The target is a polymerase nucleotidyl transferase domain-containing protein from Campylobacterota, possibly a single domain of it.

Target sequence: MPDKNQILSTLRAYKEEYGNRYGIEEIGIFGSYARGDAKEDSDVDIFLKLRHSNLFLLSRIRIELEELLGIHTDLVQLRERMNQSLKKHIEQEAISA

The binder is a nanobody, numbered sequentially along its chain.

Starting sequence: QVQLQESGGGLVQPGGSLRLSCAASGSFFIILRMGWYRQVPGKERELVATIDIGDSTNFADSARGRFTISRGNAKNTVYLQMNNLKPEDTAVYYCWSAFSGGGLRETWGQGTQVTVSS

Here is the predicted structure of the unmutated complex.
């Protein structure tokens, strides 16, 4: 299983390789992997900022990241209009790749 | 580090076919994209084809319609099927990979010669 640094390194490489194509402005982790308390069966919680929101693109990115990381991955797009409690929670823990 | 091993090059007549293979090996790497470039002596290395995660492909105009690119089941192997080969396809073909290794990294194979001549 990849550790925190391997996850961040992979997200950085992903953004560098695919970011312009997909319009990724920022990508990183939050949740248990960001806090350093992830367990063997923990999901990787990933946040991203996109230039243009698109449900098909979000689904594609999640599937690709799960394939790359080999871990179940939850993907949350940070938007101006979203649940503000969730947004604040993510931003407090966020580690950008 | 990631090492790339090519195979499948050789001499073939015009109109013939060749299949190039490339296997990636090493420790602690994650492949983001693989592909093939080629180089004629005295010219810059040029793209032939790439395949990314999710199996999306990209081809140079000179290869489109004649070549196909695919990944093996282990996803660390890439194949280039070259059909209807022409003398202008003569070149050294290099396997190339973009991978994760402390950020985005890339590496090249040593190259395999493809010669198309009657």
């Amino acid at each position: 299983m990849p550790d925190k640094n391997q996850i961040l390194s992979t997200l950085r490489a992903y953004k560098e390789e695919y970011g312009n194509r997909y319009g990724i402005e920022e990508i990183g982790i939050f949740g248990s992997y960001a806090r350093g308390d992830a367990k063997e069966d923990s999901d990787v919680d990933i946040f991203l900022k996109l230039r243009h929101s698109n449900l098909f693109l979000l689904s594609r990115i999640r599937i690709e990241l799960e394939e790359l990381l080999g871990i179940h991955t939850d993907l949350v797009q940070l938007r101006e209009r979203m649940n503000q409690s969730l947004k604040k929670h993510i931003e407090q823990e966020a580690i950008s790749a | 580090q990631v090492q790339l091993q090519e195979s499948g090059g050789g001499l073939v007549q015009p109109g013939g076919s060749l299949r190039l293979s490339c296997a990636a090996s090493g420790s602690f790497f994650i492949i983001l994209r693989m592909g093939w470039y080629r180089q004629v002596p005295g010219k810059e290395r040029e793209l032939v084809a790439t395949i990314d995660i999710g199996d999306s492909t990209n081809f140079a105009d000179s290869a489109r319609g004649r070549f196909t690119i695919s990944r093996g089941n282990a996803k660390n192997t890439v194949y280039l099927q070259m059909n209807n080969l022409k003398p202008e396809d003569t070149a050294v073909y290099y396997c190339w990979s973009a991978f994760s290794g402390g950020g985005l990294r890339e590496t090249w194979g040593q190259g395999t010669q493809v010669t198309v001549s009657s």

The site is helical, spanning parts of the target from Gln6 to Arg21 and from Arg60 to Leu68. All structures and binding effects here are computed predictions, not experimental measurements. Each round tests a substitution on the incumbent, the best design so far, which stays unless it is beaten.

## Round 1: position 32

Q: What does changing the binder's Leu32 to Asn do?

A: Predicted binding is greatly reduced. This CDR1 leucine lies against the target's Ala13, Tyr14, Tyr18 and Leu68, and its backbone hydrogen-bonds to Tyr18. The variant has no reliable pose, probably because a polar amide suits this largely nonpolar patch poorly.

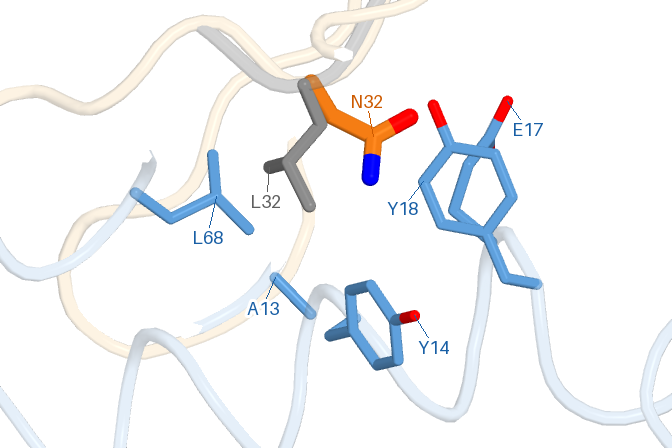
Leu32 to Asn, overlaid on the incumbent's pose near target Tyr14, Tyr18 and Leu68, with the old side chain gray, the new one orange and target residues blue. Here and below, any dashes link polar atoms that lie close in one sampled model; only those that persist from model to model count as bonds in the text.

## Round 2: position 104

Q: How does Leu104 to Ser, in CDR3, fare?

A: It is expected to hurt. The leucine covers the target's Ala13, Glu16 and Glu17, with a backbone hydrogen bond to Glu16. Serine could in principle keep that bond, so the variant's uncertain placement may reflect lost nonpolar bulk.

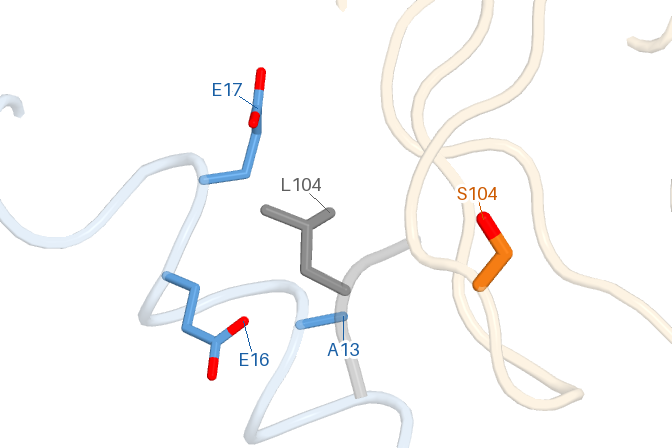
Leu104 to Ser, overlaid on the incumbent's pose beside target Ala13, Glu16 and Glu17.

## Round 3: position 31

Q: What follows from Ile31 to Trp, in CDR1?

A: The substitution is predicted to be very harmful. Isoleucine only grazes the target's Leu68, yet with tryptophan no dependable pose emerges. The large ring may crowd the interface or reshape the loop.

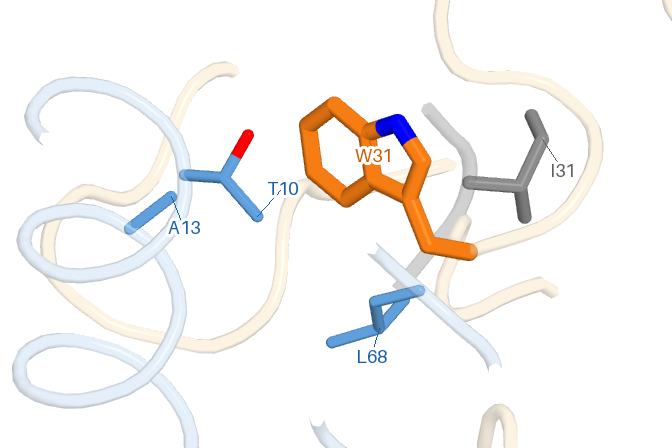
Ile31 to Trp, overlaid on the incumbent's pose near target Thr10, Ala13 and Leu68.

## Round 4: position 100

Q: What is the effect of Ser100 to Thr, in CDR3?

A: It is predicted to impair binding severely. Serine just brushes the target's Ser9, Thr10 and Ala13, and the variant cannot be placed with confidence. Threonine keeps the hydroxyl, which suggests that its extra methyl group is hard to accommodate.

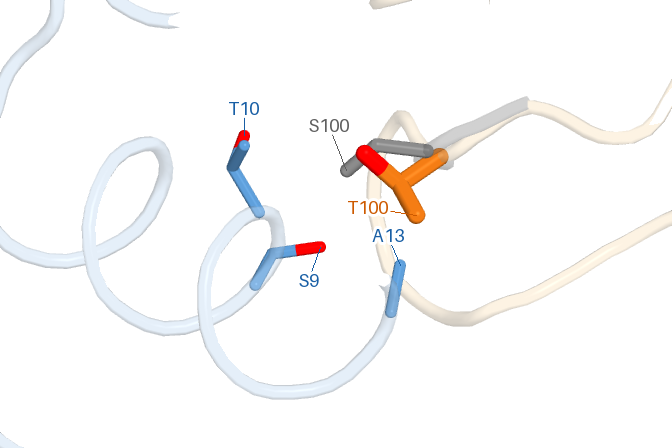
Ser100 to Thr, overlaid on the incumbent's pose beside target Ser9, Thr10 and Ala13.

## Round 5: position 53

Q: What does Ile53 to Val do in CDR2?

A: Predicted binding is improved, and this variant becomes the incumbent. Valine keeps isoleucine's contacts with the target's Tyr18, Glu64 and Leu68, including the backbone hydrogen bond to Tyr18, but trades Tyr14 for Glu67. The binder's Gly54 gains a backbone hydrogen bond to Glu67, while framework Lys75 loses its salt bridge there. A shorter side chain may let the loop sit closer.

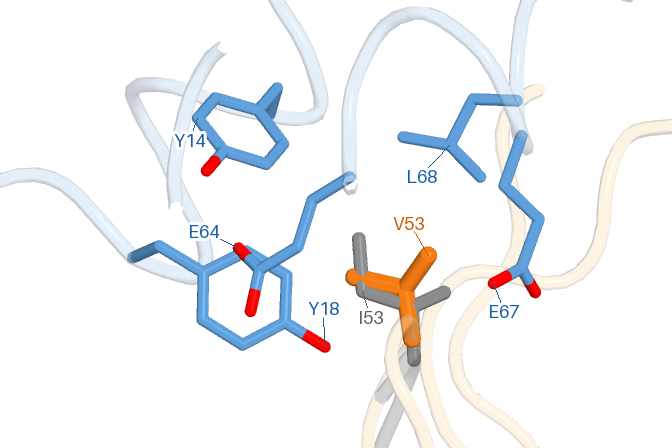
Ile53 to Val among target Tyr14, Tyr18, Glu64, Glu67 and Leu68.

## Round 6: position 33

Q: How does Arg33 to Phe, in CDR1, turn out?

A: It is expected to hurt badly. Arginine rests against the target's Glu17 and forms a salt bridge with it, despite the like charge of target Arg21 nearby. Phenylalanine yields no trustworthy pose, suggesting that the bridge is worth more than relief from that repulsion.

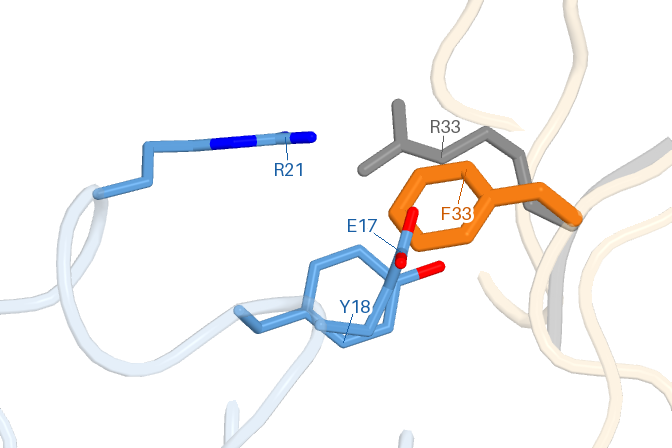
Arg33 to Phe, overlaid on the incumbent's pose near target Glu17, Tyr18 and Arg21.

## Round 7: position 32

Q: What comes of Leu32 to Asp?

A: Predicted binding falls sharply. Leucine nestles against the target's Ala13, Tyr14 and Leu68, whereas the aspartate variant finds no convincing pose. Burying a carboxylate there is likely to be costly, especially near target Glu17.

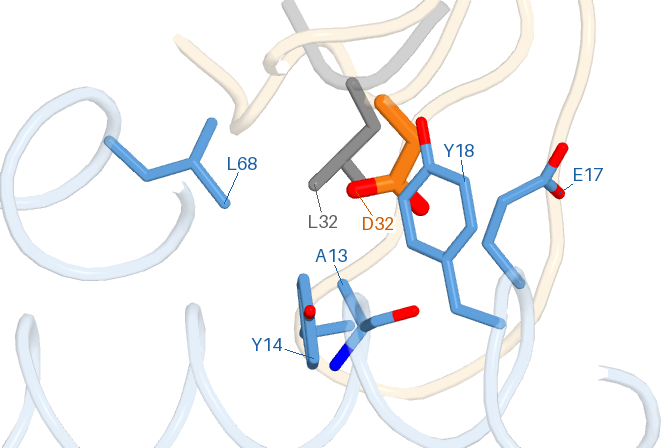
Leu32 to Asp, overlaid on the incumbent's pose near target Ala13, Tyr14, Glu17 and Leu68.

## Round 8: position 30

Q: What does Ile30 to Val do in CDR1?

A: It is predicted to be helpful and joins Val53 in the incumbent. Isoleucine touches the target's Thr10 and Leu68, while valine here touches only Leu68. A smaller nonpolar group may fit more easily, though the contacts alone do not explain the gain.

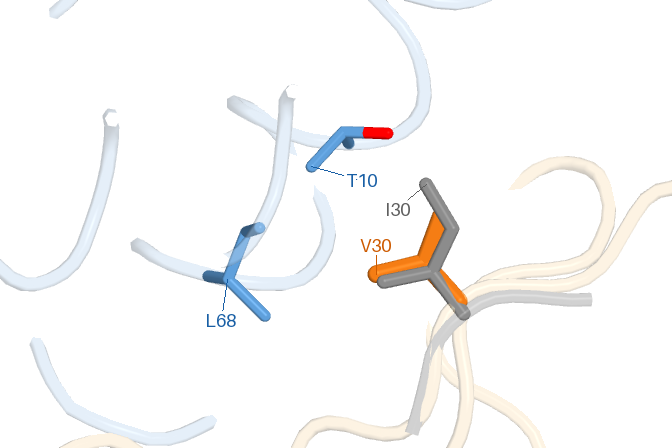
Ile30 to Val beside target Thr10 and Leu68.

## Round 9: position 54

Q: How does Gly54 to Arg, in CDR2, fare?

A: A large drop in binding is predicted. Glycine's backbone hydrogen bond to the target's Glu67 gives way to arginine leaning on Glu64, without a salt bridge. The binder's Leu32 gains contact with Glu17 but loses its hydrogen bond to Tyr18, and its Asp52 parts from the target's Tyr18 and Arg21. The added bulk seems to displace the loops.

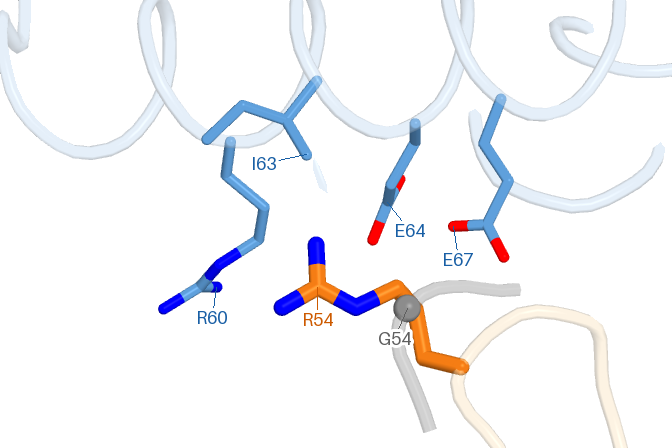
Gly54 to Arg near target Arg60, Glu64 and Glu67.

## Round 10: position 33

Q: What happens with Arg33 to Asn?

A: This is predicted to be very harmful. Asparagine is short and neutral, so it cannot reproduce the salt bridge to the target's Glu17, and the pose becomes uncertain. Together with phenylalanine, it points to a need for arginine's charge or reach.

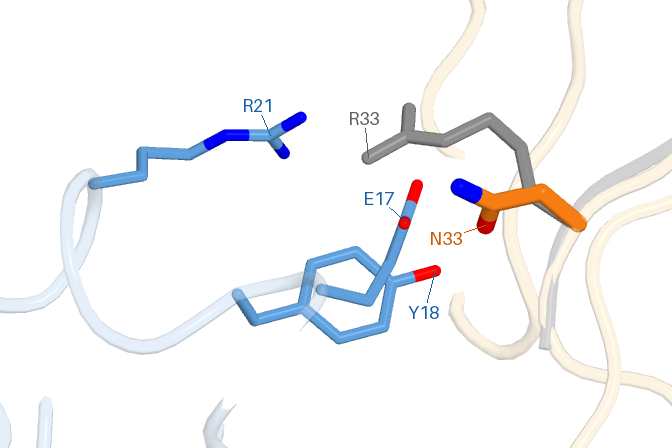
Arg33 to Asn, overlaid on the incumbent's pose near target Glu17 and Arg21.

## Round 11: position 32

Q: What is the effect of Leu32 to Tyr?

A: It is expected to hurt greatly. Leucine fits against the target's Ala13, Tyr14 and Tyr18, but tyrosine gives no reliable pose. Its rigid ring and hydroxyl may be too large and polar for the space.

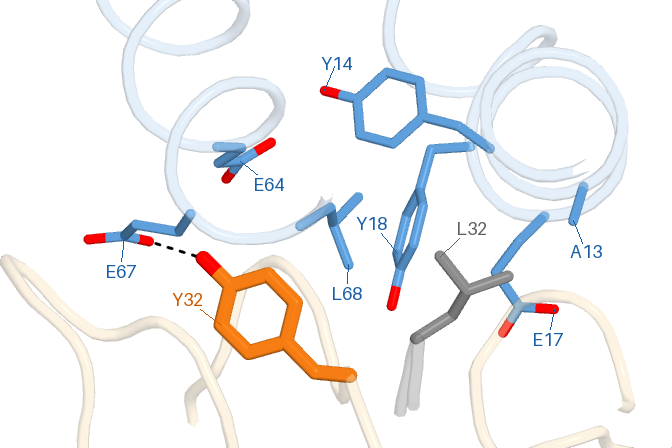
Leu32 to Tyr near target Ala13, Tyr14, Tyr18 and Leu68.

## Round 12: position 32

Q: What does Leu32 to Met do?

A: Predicted binding is reduced. The nanobody adopts a different pose, with methionine against the target's Glu64, Glu67 and Leu68 instead of Ala13, Tyr14 and Tyr18, and the backbone hydrogen bond to Tyr18 gone. Nonpolar character alone seems insufficient, so leucine's branched shape probably matters too.

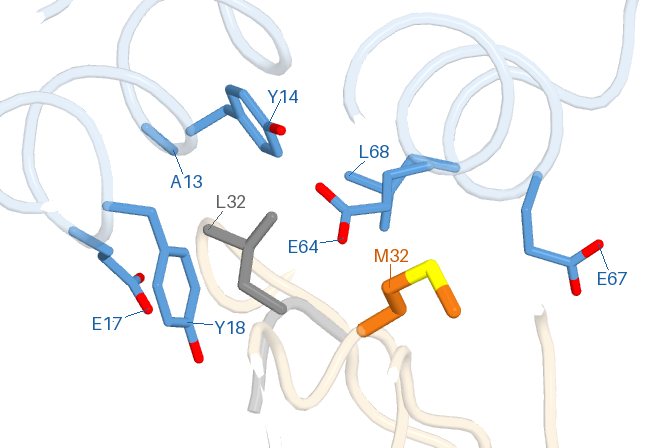
Leu32 to Met, with target Tyr14, Tyr18, Glu64, Glu67 and Leu68.

## Round 13: position 29

Q: What follows from Phe29 to Leu, in CDR1?

A: It is predicted to improve binding and is carried forward. Neither side chain contacts the target consistently, so the effect is presumably indirect, perhaps through loop shape. The binder's Phe28 now reaches target Gln6, its Leu32 touches target Glu17, and its Asp52 nears the like charge of that glutamate. Binder Arg33 keeps its salt bridge to Glu17 but no longer lies against it, and Val53 loses its hydrogen bond to target Tyr18.

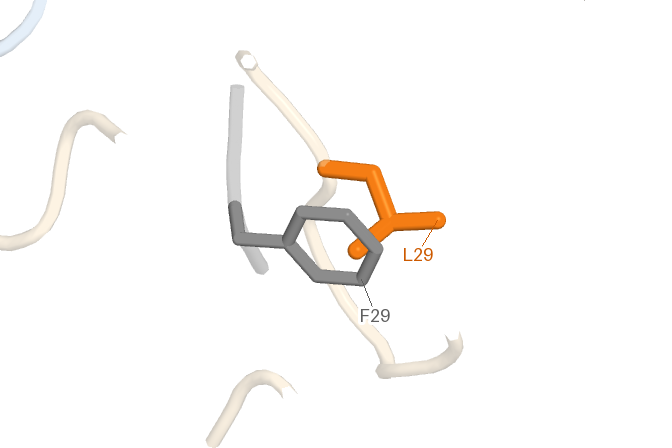
Phe29 to Leu, with no target residue close enough to draw.

## Round 14: position 102

Q: How does Gly102 to Met, in CDR3, turn out?

A: Predicted binding is much reduced. Glycine's backbone hydrogen-bonds to the target's Ser9, and the methionine variant has no dependable placement. A side chain may crowd the helix or prevent a turn that glycine allows.

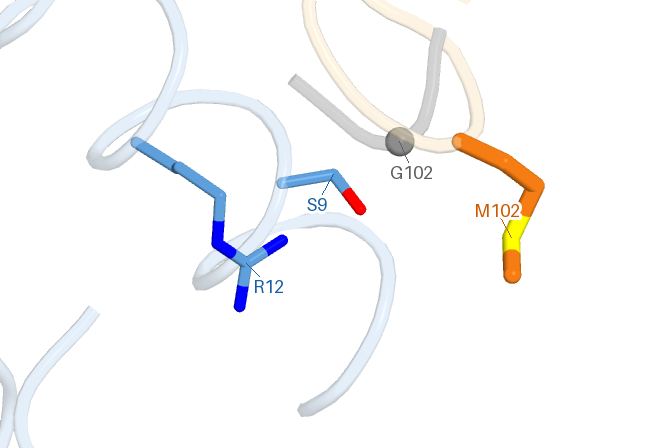
Gly102 to Met, overlaid near target Ser9 and Arg12.

## Round 15: position 53

Q: What comes of Val53 to Ile?

A: It is predicted to impair binding strongly. Both residues meet the target's Tyr18, Glu64, Glu67 and Leu68. The binder's Lys75 regains its salt bridge to Glu67, but its Leu32 loses Leu68 and its Asp52 loses a hydrogen bond to Tyr18. As in round 5, the extra carbon appears to disturb the neighbors' fit.

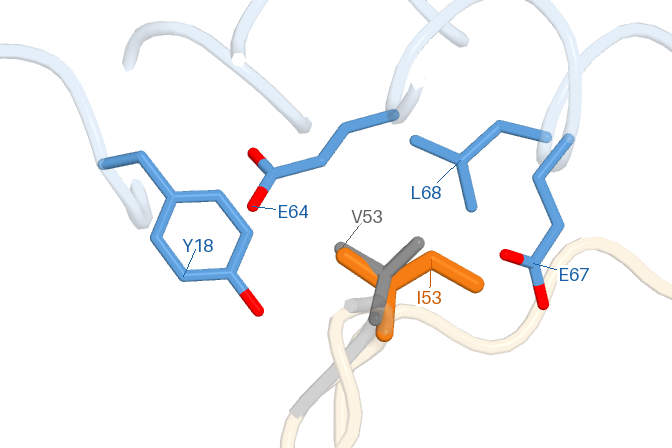
Val53 to Ile among target Tyr18, Glu64, Glu67 and Leu68.

## Round 16: position 33

Q: What does Arg33 to Asn do now that Leu29 is present?

A: Again it is expected to hurt badly, leaving no trustworthy pose. Arginine's remaining favorable contact is the salt bridge to the target's Glu17, which strengthens the inference that this pairing matters.

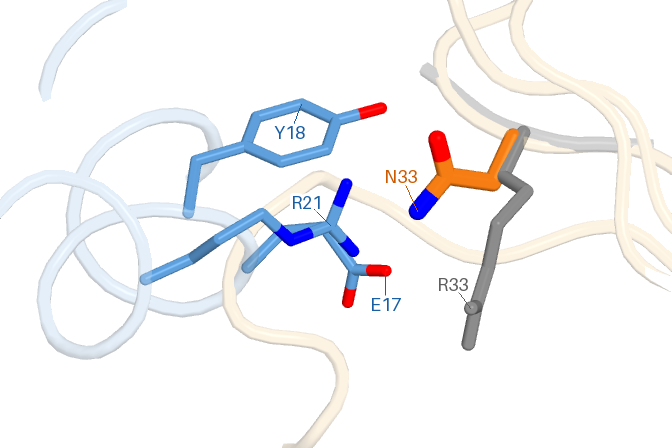
Arg33 to Asn, overlaid on the incumbent's pose near target Glu17, Tyr18 and Arg21.

## What the predictions favor

The best design carries Phe29 to Leu, Ile30 to Val and Ile53 to Val. Its predicted binding is far better than that of the starting design, and its modelled interface is confident.

Final sequence: QVQLQESGGGLVQPGGSLRLSCAASGSFLVILRMGWYRQVPGKERELVATIDVGDSTNFADSARGRFTISRGNAKNTVYLQMNNLKPEDTAVYYCWSAFSGGGLRETWGQGTQVTVSS

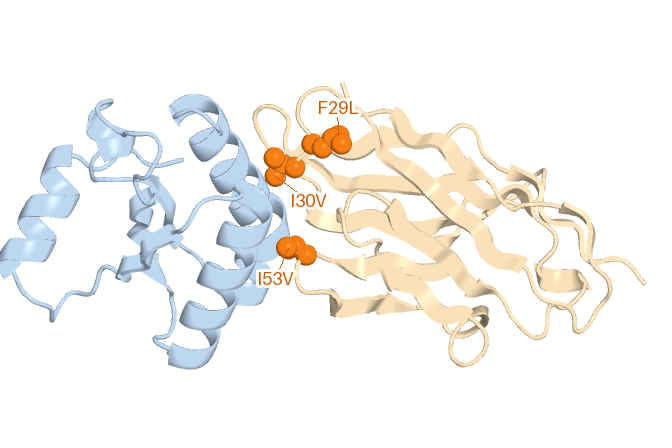
The final complex, with the target pale blue, the binder pale orange and side chains that differ from the start as orange spheres.

The predictions favor compact, branched nonpolar side chains over the target's Tyr14, Tyr18 and Leu68 patch: leucine at binder position 32, with valine at 30 and 53. Leucine is also preferred at 104, over target Ala13, Glu16 and Glu17, and at 29, away from the interface.

Around this core, they favor binder Arg33 paired with target Glu17. The binder's Asp52, Ser56 and Arg71 engage the target's Arg21, Arg60 and Glu67 respectively, though these positions are untested. In the final model, binder Ser100 and the backbones of Gly102 and Gly103 hydrogen-bond to target Ser9.

The changes to avoid, by these predictions, are polar, aromatic or unbranched replacements at binder position 32, loss of charge at 33, serine at 104, and added bulk at 31, 53, 54, 100 or 102.